The nanobody covers a patch of 4-hydroxybenzoyl-CoA thioesterase from Sporocytophaga where helices rich in aromatic side chains lie beside a strand and the loop that follows it. Structures and binding outcomes here are all computed, and none has been checked by experiment.

Target sequence: MGIVWHGNYLKFFEDGRDAFGKEFDLDFVELYSSQGYLTPLVTANCDYKRPLRLQEKAIVETTFVPTEAAKIIFDYKIYRDTPQGRELLTTGKTIQVFLKDGELSITNPDCYQQWKEKWLYKKG

Starting nanobody: QVQLQESGGGLVQAGGSLRLSCAASGSDFSTYYMGWYRQAPGKLRELVAAIYTDGNPIYADSVKGRFTISRDNAKNTVYLQMNSLKAEDTAVYYCNAFQLRFGGKSDYWGQGTQVTVSS

Structure prediction before any mutation:
Amino acid sequence: MGIVWHGNYLKFFEDGRDAFGKEFDLDFVELYSSQGYLTPLVTANCDYKRPLRLQEKAIVETTFVPTEAAKIIFDYKIYRDTPQGRELLTTGKTIQVFLKDGELSITNPDCYQQWKEKWLYKKG
Amino acid sequence: QVQLQESGGGLVQAGGSLRLSCAASGSDFSTYYMGWYRQAPGKLRELVAAIYTDGNPIYADSVKGRFTISRDNAKNTVYLQMNSLKAEDTAVYYCNAFQLRFGGKSDYWGQGTQVTVSS
């Protein structure tokens, strides 16, 4: 399967999700500990436009994509900085679902719904 | 990058109506959570209404039943229909485009449009 050598870019996406979660208080440990949900990836897409060289620093832009579905959807853009601005290297998307006791949940967990209400309705 | 331009503000009698528009330029309008905020002199900016990417709206309690938010993704535009206007609705109204985003800009704001409700 082609997912093995998505590893470097999938790792960048994972780093982006981790940084996003820390910034916006989306705590997957809390989902598990309080409501018993795991959030496995079910989709990972990557579009490689330009290569990243070993010496270059990558900037990973990680965007939450709102949906009513019981899914966590992120879009990614990976850039390098140049003197002329950021150059887009790679785009991607991941989709996670909710499992509880090995079963797919078709409704949003309460913690996730509360998180969306806090951050999507914040300051209004 | 997103740029936002509000229009439709003005002076109106209490009980009247106005329709605000916010035209967005730039990429990915359909992925933004769009909102209208307002700020009266000496007060904090407050949410008026917001709309999810799929068209589901929310409203501040003070405007529920009187204001309607909508979006047209084909025209990259969000609207605020304001009915039964009251003096306390007087404020500068700002359009906002928001994505929960790390590693880039997550909020974009328009310059605002004045709404003045006279008694």
């Amino acid at each position: 399967m082609g997912i093995v050598w998505h590893g470097n870019y999938l790792k960048f996406f994972e780093d982006g999700r981790d940084a996003f979660g820390k910034e916006f208080d989306l705590d997957f440990v809390e989902l598990y500990s309080s409501q018993g949900y795991l959030t496995p990836l079910v989709t990972a897409n990557c579009d490689y436009k330009r290569p990243l060289r070993l010496q270059e620093k990558a900037i990973v832009e990680t965007t939450f994509v709102p949906t009513e579905a019981a899914k966590i959807i992120f879009d990614y853009k990976i850039y390098r900085d140049t003197p002329q601005g950021r150059e887009l290297l790679t785009t991607g998307k991941t989709i996670q679902v909710f499992l509880k006791d090995g079963e797919l949940s078709i409704t949003n967990p309460d913690c996730y719904q509360q998180w969306k209400e806090k951050w999507l309705y914040k300051k209004g | 990058q997103v740029q936002l331009q509000e229009s439709g503000g003005g002076l109106v009698q209490a009980g009247g109506s106005l329709r605000l528009s916010c035209a967005a330029s730039g990429s990915d309008f359909s992925t933004y959570y769009m909102g209208w905020y307002r700020q009266a002199p000496g007060k904090l900016r407050e949410l008026v209404a917001a709309i999810y990417t799929d068209g589901n709206p929310i409203y501040a309690d003070s405007v529920k039943g009187r204001f309607t938010i909508s979006r047209d993704n084909a025209k990259n535009t969000v609207y605020l229909q304001m009915n039964s206007l009251k003096a306390e609705d007087t404020a500068v109204y700002y359009c906002n485009a928001f994505q929960l985003r790390f590693g880039g800009k997550s909020d974009y704001w328009g310059q605002g449009t004045q709404v003045t409700v006279s008694s």

Numbering is sequential along each chain, not an antibody scheme. At the start, the nanobody's CDR3 sets Leu100 and Phe102 against the target's helices and hydrogen bonds to the strand backbone at Phe64 and Thr62. CDR2 reaches the target's Pro66, Glu68 and Tyr121, and Asp28 in CDR1 pairs with target Lys77. Each mutant is built on, and compared with, the working design, the best one so far.

## Tyr52→Phe + Leu100→Met

In CDR2, Tyr52 touches target Leu120 and hydrogen bonds to Tyr121. In CDR3, Leu100 lies among the target's Phe20, Phe24, Phe64, Trp115, Trp119 and Leu120. The mutant is predicted to bind better and becomes the working design. Phe52 keeps only the Leu120 contact, Met100 keeps the aromatic neighbors, and the binder's Phe98 and Asp107 pick up target Lys123. Flexible methionine may suit this pocket, though the pair leaves the credit unassigned.

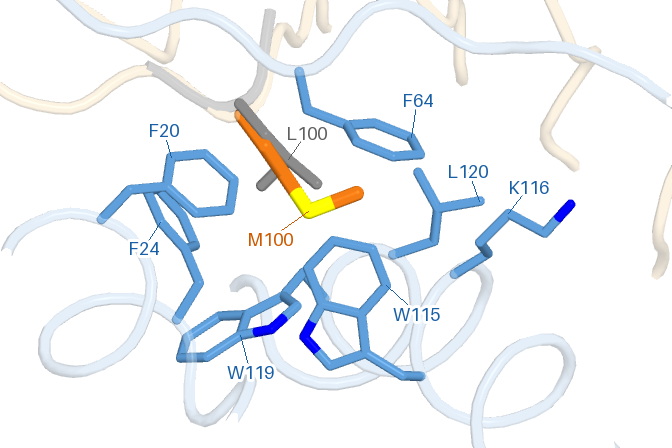
Leu100→Met among target Phe20, Phe24, Phe64, Trp115 and Trp119, with the old side chain gray, the new one orange and target residues blue. Throughout, dashed lines are the polar contacts of just the one model drawn; the description keeps to bonds found in a majority of the models.

## Phe98→Tyr + Phe102→Tyr

Both are in CDR3: Phe98 rests on target Trp119 and Lys123, and Phe102 on Ala19, Phe20 and Glu23. Predicted binding is worse. Tyr102 keeps the old contacts, but Tyr98 only grazes target Phe24, and the binder's Asp107 loses its salt bridge. That points toward position 98 without isolating it.

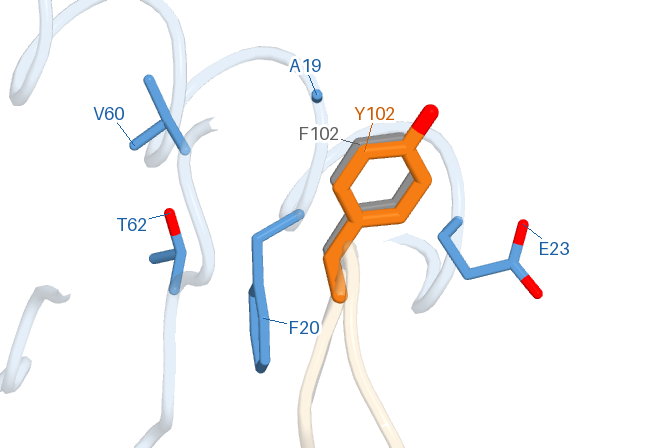
Phe102→Tyr beside target Ala19, Phe20, Glu23 and Thr62.

## Asp107→Asn

Asp107 in CDR3 forms a salt bridge with target Lys123. With the neutral amide, the nanobody is predicted to bind much worse. No reliable pose emerges, so the lost charge pairing is only a plausible cause.

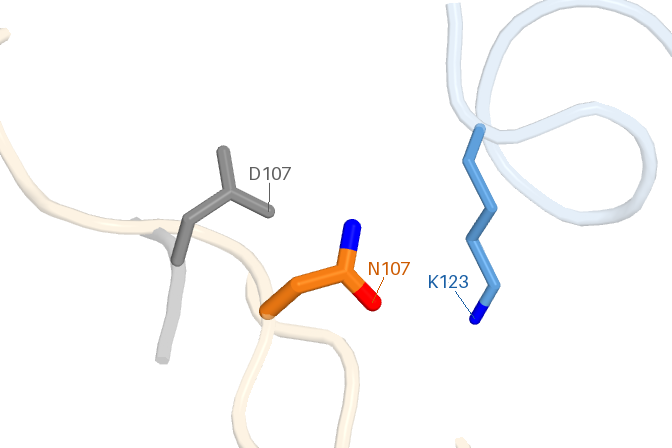
Asp107→Asn near target Lys123.

## Gly104→Lys

Gly104 in CDR3 just brushes target Glu61. The mutant is predicted to bind about as well, and the working design stays. Lys104 grazes target Glu23 without forming a salt bridge, while the binder's Phe52 shifts from target Leu120 to Pro66, Thr67 and Glu68. Position 104 seems to have room for a long side chain but little use for this one.

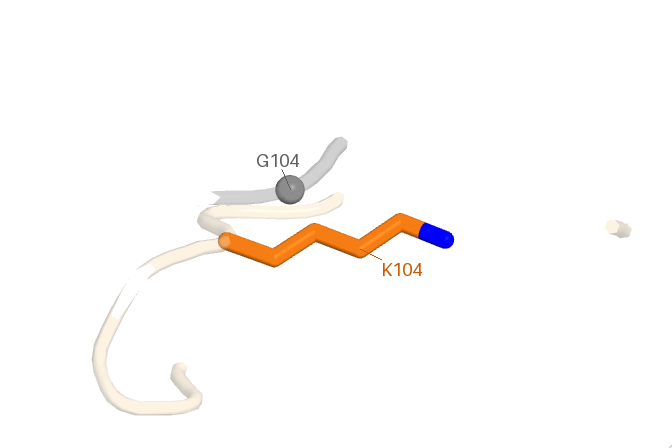
Gly104→Lys, with the old binder laid onto the new pose and no target residue near enough to draw.

## Gly103→His

The backbone of Gly103 in CDR3 hydrogen bonds to target Arg86. Histidine here is predicted to bind much worse, and the complex has no dependable arrangement. The loop may need glycine's small size or its freedom of backbone angle.

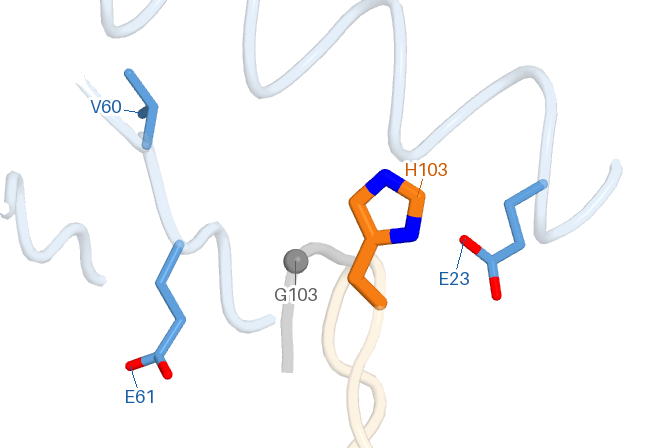
Gly103→His near target Glu23, Val60 and Glu61.

## Gly103→Phe

The same glycine, bonded through its backbone to target Arg86, now takes a nonpolar ring. Predicted binding drops steeply, again without a trustworthy pose. Since polar and nonpolar rings fare alike, bulk or backbone strain is a likelier cause than polarity.

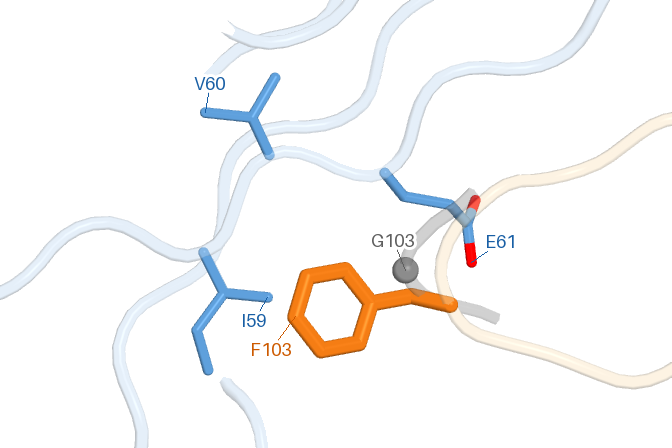
Gly103→Phe near target Ile59, Val60 and Glu61.

## Phe98→Tyr

Phe98, which lies against target Trp119 and Lys123, is now mutated alone. This mutant is predicted to bind much worse. Tyr98 holds on to Lys123 but leaves Trp119, perhaps because the lengthened ring no longer fits. The contacts do not explain why the loss is greater than when Tyr102 accompanied it.

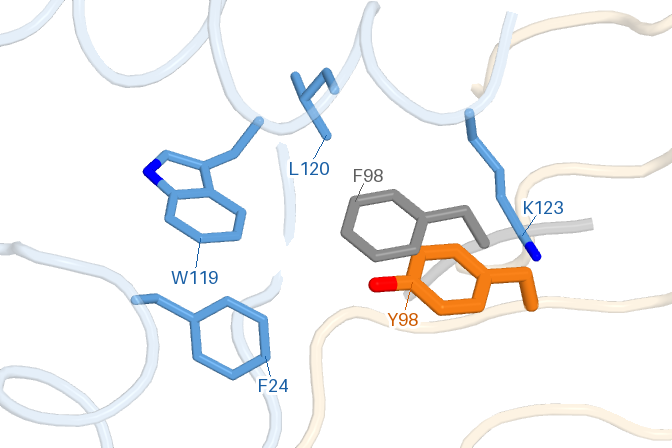
Phe98→Tyr with target Phe24, Trp119, Leu120 and Lys123.

## Thr53→Ser

Thr53 in CDR2 makes only glancing contact with target Pro66. Removing its methyl group gives a mutant predicted to bind much better, and this is the new working design. Ser53 settles against Pro66 and forms a backbone-to-backbone hydrogen bond with it, suggesting that the unbranched residue lets the loops approach more closely. The binder's Phe52 also reaches Pro66, Asp28 regains target Lys77, and Phe98 moves from target Lys123 to Leu120. The Asp107 salt bridge disappears, so it is evidently not needed in every pose.

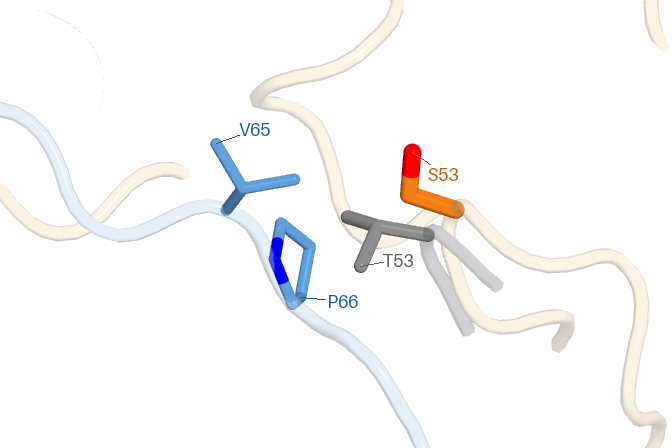
Thr53→Ser beside target Val65 and Pro66, with the old binder laid onto the new pose.

## Met100→Leu

Met100 sits among target Phe20, Phe24, Trp115 and Trp119, with a backbone bond to Phe64. Restoring the original leucine is predicted to make binding much worse. Leu100 keeps all these contacts and adds packing against Phe64 and Leu120, so lost contacts cannot be the explanation. Methionine's unbranched chain and polarizable sulfur may simply fit the rings more comfortably.

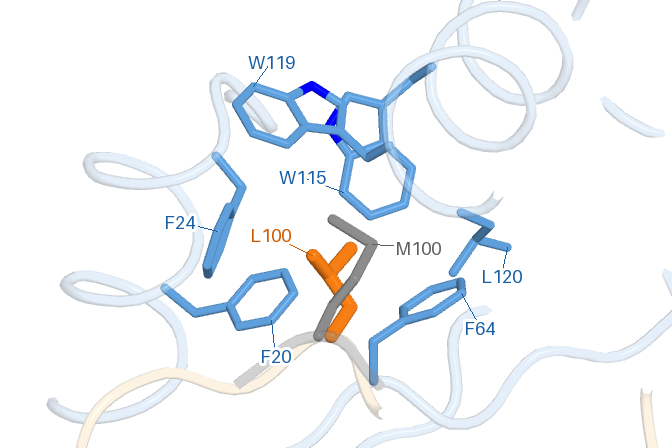
Met100→Leu among target Phe20, Phe24, Phe64, Trp115, Trp119 and Leu120.

## Lys105→Arg

Lys105 in CDR3 lies along target Phe24 and Trp119. Although the charge is conserved, the mutant is predicted to bind much worse. Arg105 leaves both rings, hydrogen bonding to the Trp119 backbone and touching target Lys122, which the binder's Phe98 loses. Lysine's slender hydrocarbon stem probably matters here, and new contacts from the binder's Asp54 and Arg101 do not compensate.

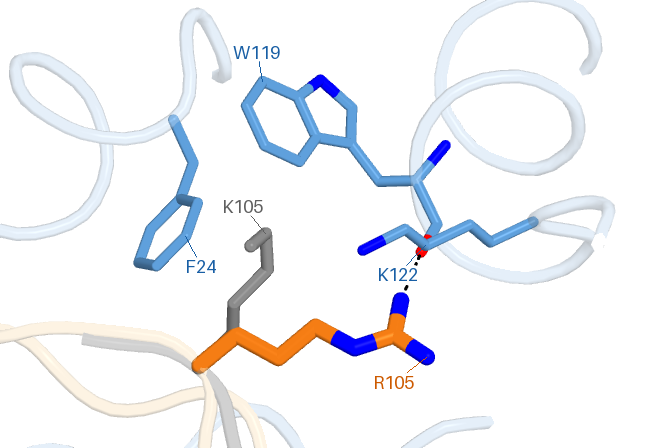
Lys105→Arg with target Phe24, Trp119 and Lys122.

## Phe102→Val

Phe102 covers target Ala19, Phe20 and Glu23 and bonds to the Thr62 backbone. Valine is predicted to bind worse. It retains these partners and adds packing with target Phe24 and Thr62, but presumably fills the space less fully than a ring. Elsewhere the binder's Asp28 loses its salt bridge, while Tyr37 and Asn96 reach target Lys123.

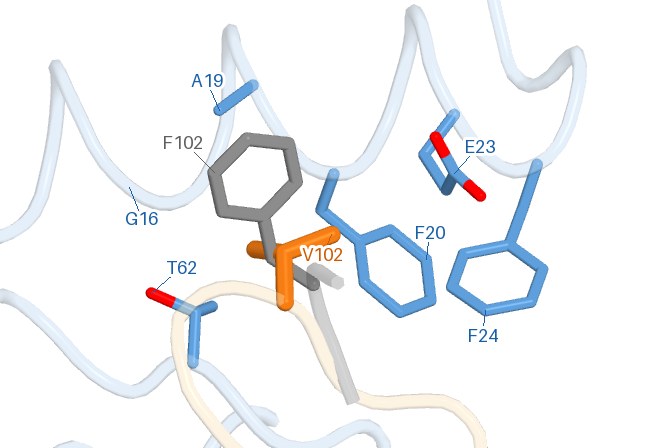
Phe102→Val with target Ala19, Phe20, Glu23, Phe24 and Thr62.

## Ser53→Asp + Phe102→His

Ser53 holds target Pro66, and Phe102 lies over Ala19, Phe20 and Glu23. Together the mutations bring a large loss in predicted binding. Asp53 has no lasting contact, whereas His102 stays in place and hydrogen bonds to Glu23. Either the loosened CDR2 or the more polar ring could be responsible.

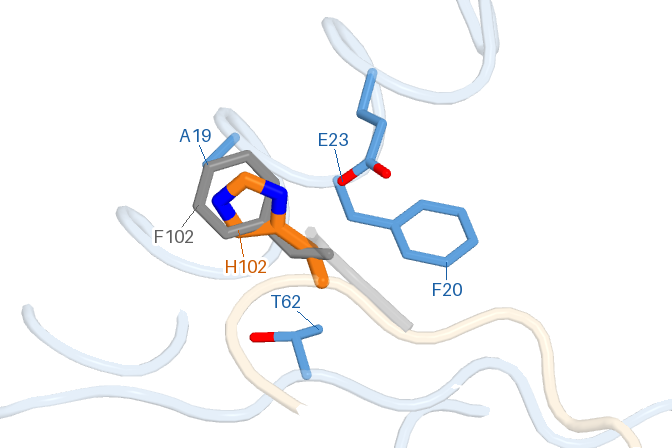
Phe102→His with target Ala19, Phe20, Glu23 and Thr62.

## Ser53→Gly + Asp54→Ala

Next to the Ser53 bond with target Pro66, the binder's Asp54 touches Thr67 and Glu68 and hydrogen bonds to the backbone of Glu68 and Ala69. The trimmed CDR2 is predicted to bind much worse. Neither new residue stays in contact. Alanine cannot replace the carboxylate's bonds and glycine may slacken the loop, but their effects cannot be separated.

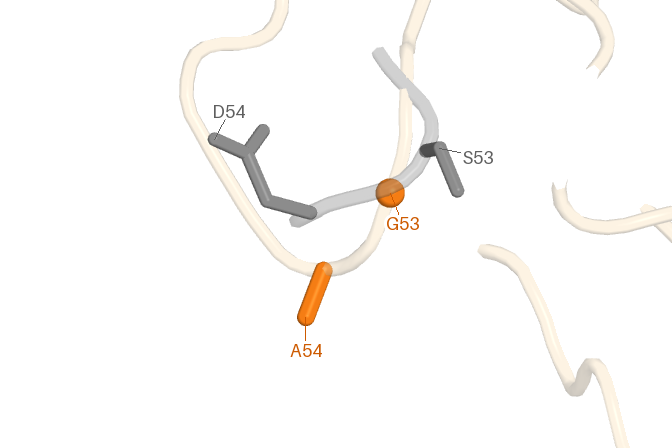
Ser53→Gly + Asp54→Ala, with the old binder laid onto the new pose and no target residue within drawing distance.

## Ser27→Arg + Thr31→Arg

In CDR1, Ser27 skims target Lys77, and Thr31 rests on Thr63 and Asp75. The prediction is for much worse binding. Arg31 gains a salt bridge with Asp75 but gives up the threonine's packing, and Arg27 puts positive charge beside Lys77. Repulsion, bulk or both may outweigh the new pairing.

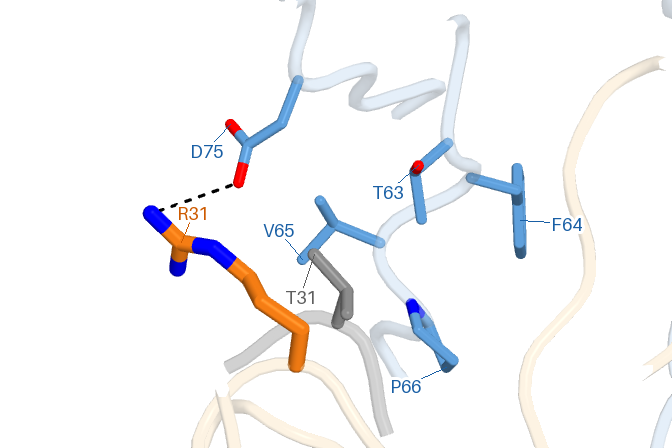
Thr31→Arg with target Thr63, Val65, Pro66 and Asp75.

## Asp54→Phe

Asp54 lies against target Thr67 and Glu68, bonding to the backbone of Glu68 and Ala69. Mutated alone, it yields a design predicted to bind much worse. Phe54 turns to target Val65 and has only a backbone-to-backbone bond with Glu68. This loop appears to reward a small hydrogen bond acceptor over a ring, despite the nearby negative charge.

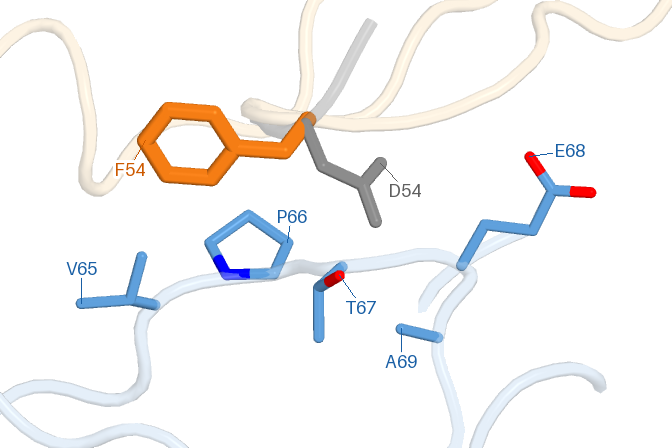
Asp54→Phe along the target loop from Val65 to Ala69.

## Thr31→Tyr

Thr31 fits against target Thr63 and Asp75. With tyrosine, the nanobody is predicted to bind much worse. The ring contacts target Val65 instead, the binder's Asp28 loses its salt bridge, and Phe98 slips from target Leu120 and Lys122 to Lys123. A large side chain here probably shifts the whole pose.

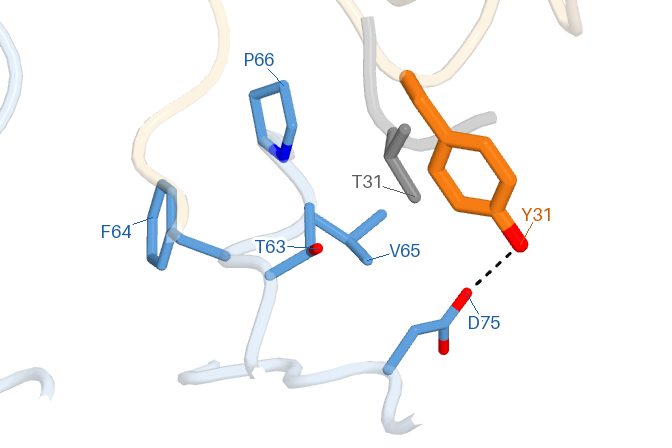
Thr31→Tyr with target Thr63, Val65, Pro66 and Asp75.

## Phe98→Thr

Phe98 now lies against target Leu120 and Lys122. The threonine mutant is predicted to bind better and takes over as the working design. Thr98 hydrogen bonds to target Lys123, as does the binder's Asn96. Framework Tyr37 also meets that lysine, and Tyr33 in CDR1 regains target Tyr121. A short polar residue seems to make room for the target's tail, where tyrosine carried its hydroxyl on a much bulkier group.

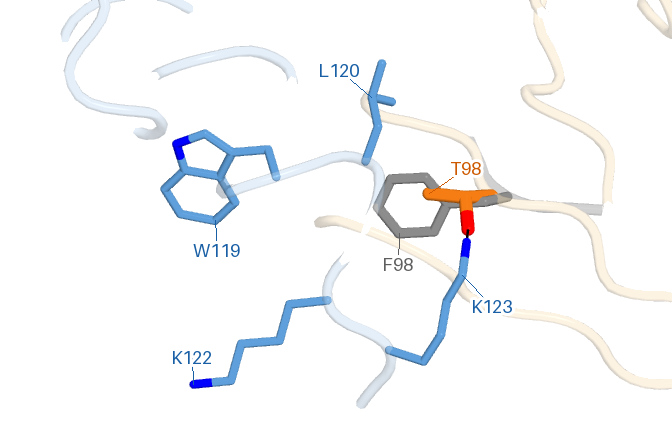
Phe98→Thr with target Trp119, Leu120, Lys122 and Lys123.

## Ser53→Ala + Gly103→Asp

Ser53 is bonded to target Pro66, and the Gly103 backbone now bonds to target Glu23. This pair is predicted to bind much worse. Ala53 preserves the Pro66 contacts, though neighboring Asp54 loses part of its hold on target Glu68 and Ala69. Asp103 hardly reaches Glu23, whose charge it shares. The other Gly103 mutants make that position the likelier cause, but alanine may contribute.

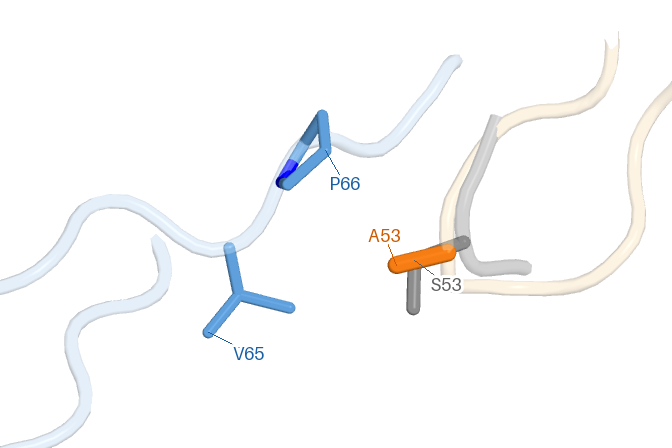
Ser53→Ala beside target Val65 and Pro66.

## What the target favors

The best design carries Tyr52→Phe + Thr53→Ser + Phe98→Thr + Leu100→Met. Its modelled interface is confident, and it is predicted to bind much better than the starting nanobody.

Final sequence: QVQLQESGGGLVQAGGSLRLSCAASGSDFSTYYMGWYRQAPGKLRELVAAIFSDGNPIYADSVKGRFTISRDNAKNTVYLQMNSLKAEDTAVYYCNATQMRFGGKSDYWGQGTQVTVSS

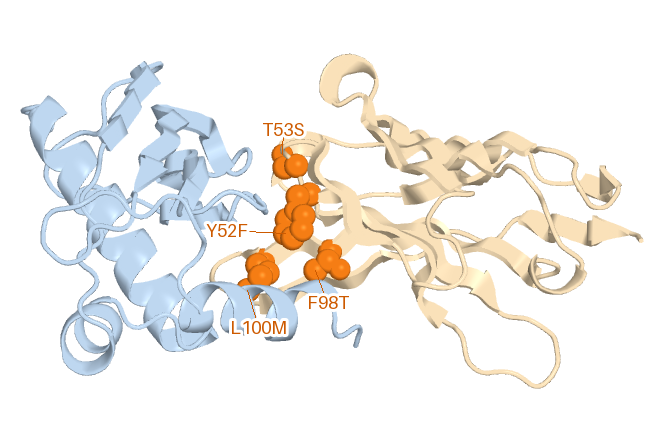
The whole final complex, target pale blue and binder pale orange, with side chains that differ from the start shown as orange spheres.

The predictions favor a CDR3 held to the target's strand by backbone bonds, with flexible Met100 in the aromatic pocket, Phe102 over target Ala19 and Phe20, and Lys105 along target Phe24 and Trp119. Position 103 does best as glycine, while 104 tolerates lysine. Around target Lys123, they favor short, polar Thr98 and keeping Asp107.

At the target's Pro66 to Ala69 loop, the preference is for small Ser53 and hydrogen-bonding Asp54. Phe52 lies there too, though its benefit was never tested alone. CDR1 does best with compact Thr31 and with Asp28 paired to target Lys77.

The predictions argue against large residues at binder positions 31, 54 and 103, tyrosine at 98, valine at 102 and, less certainly, positive charge beside target Lys77. Conservative swaps also need care: threonine at 53, leucine at 100, arginine at 105 and asparagine at 107 all carry large predicted costs.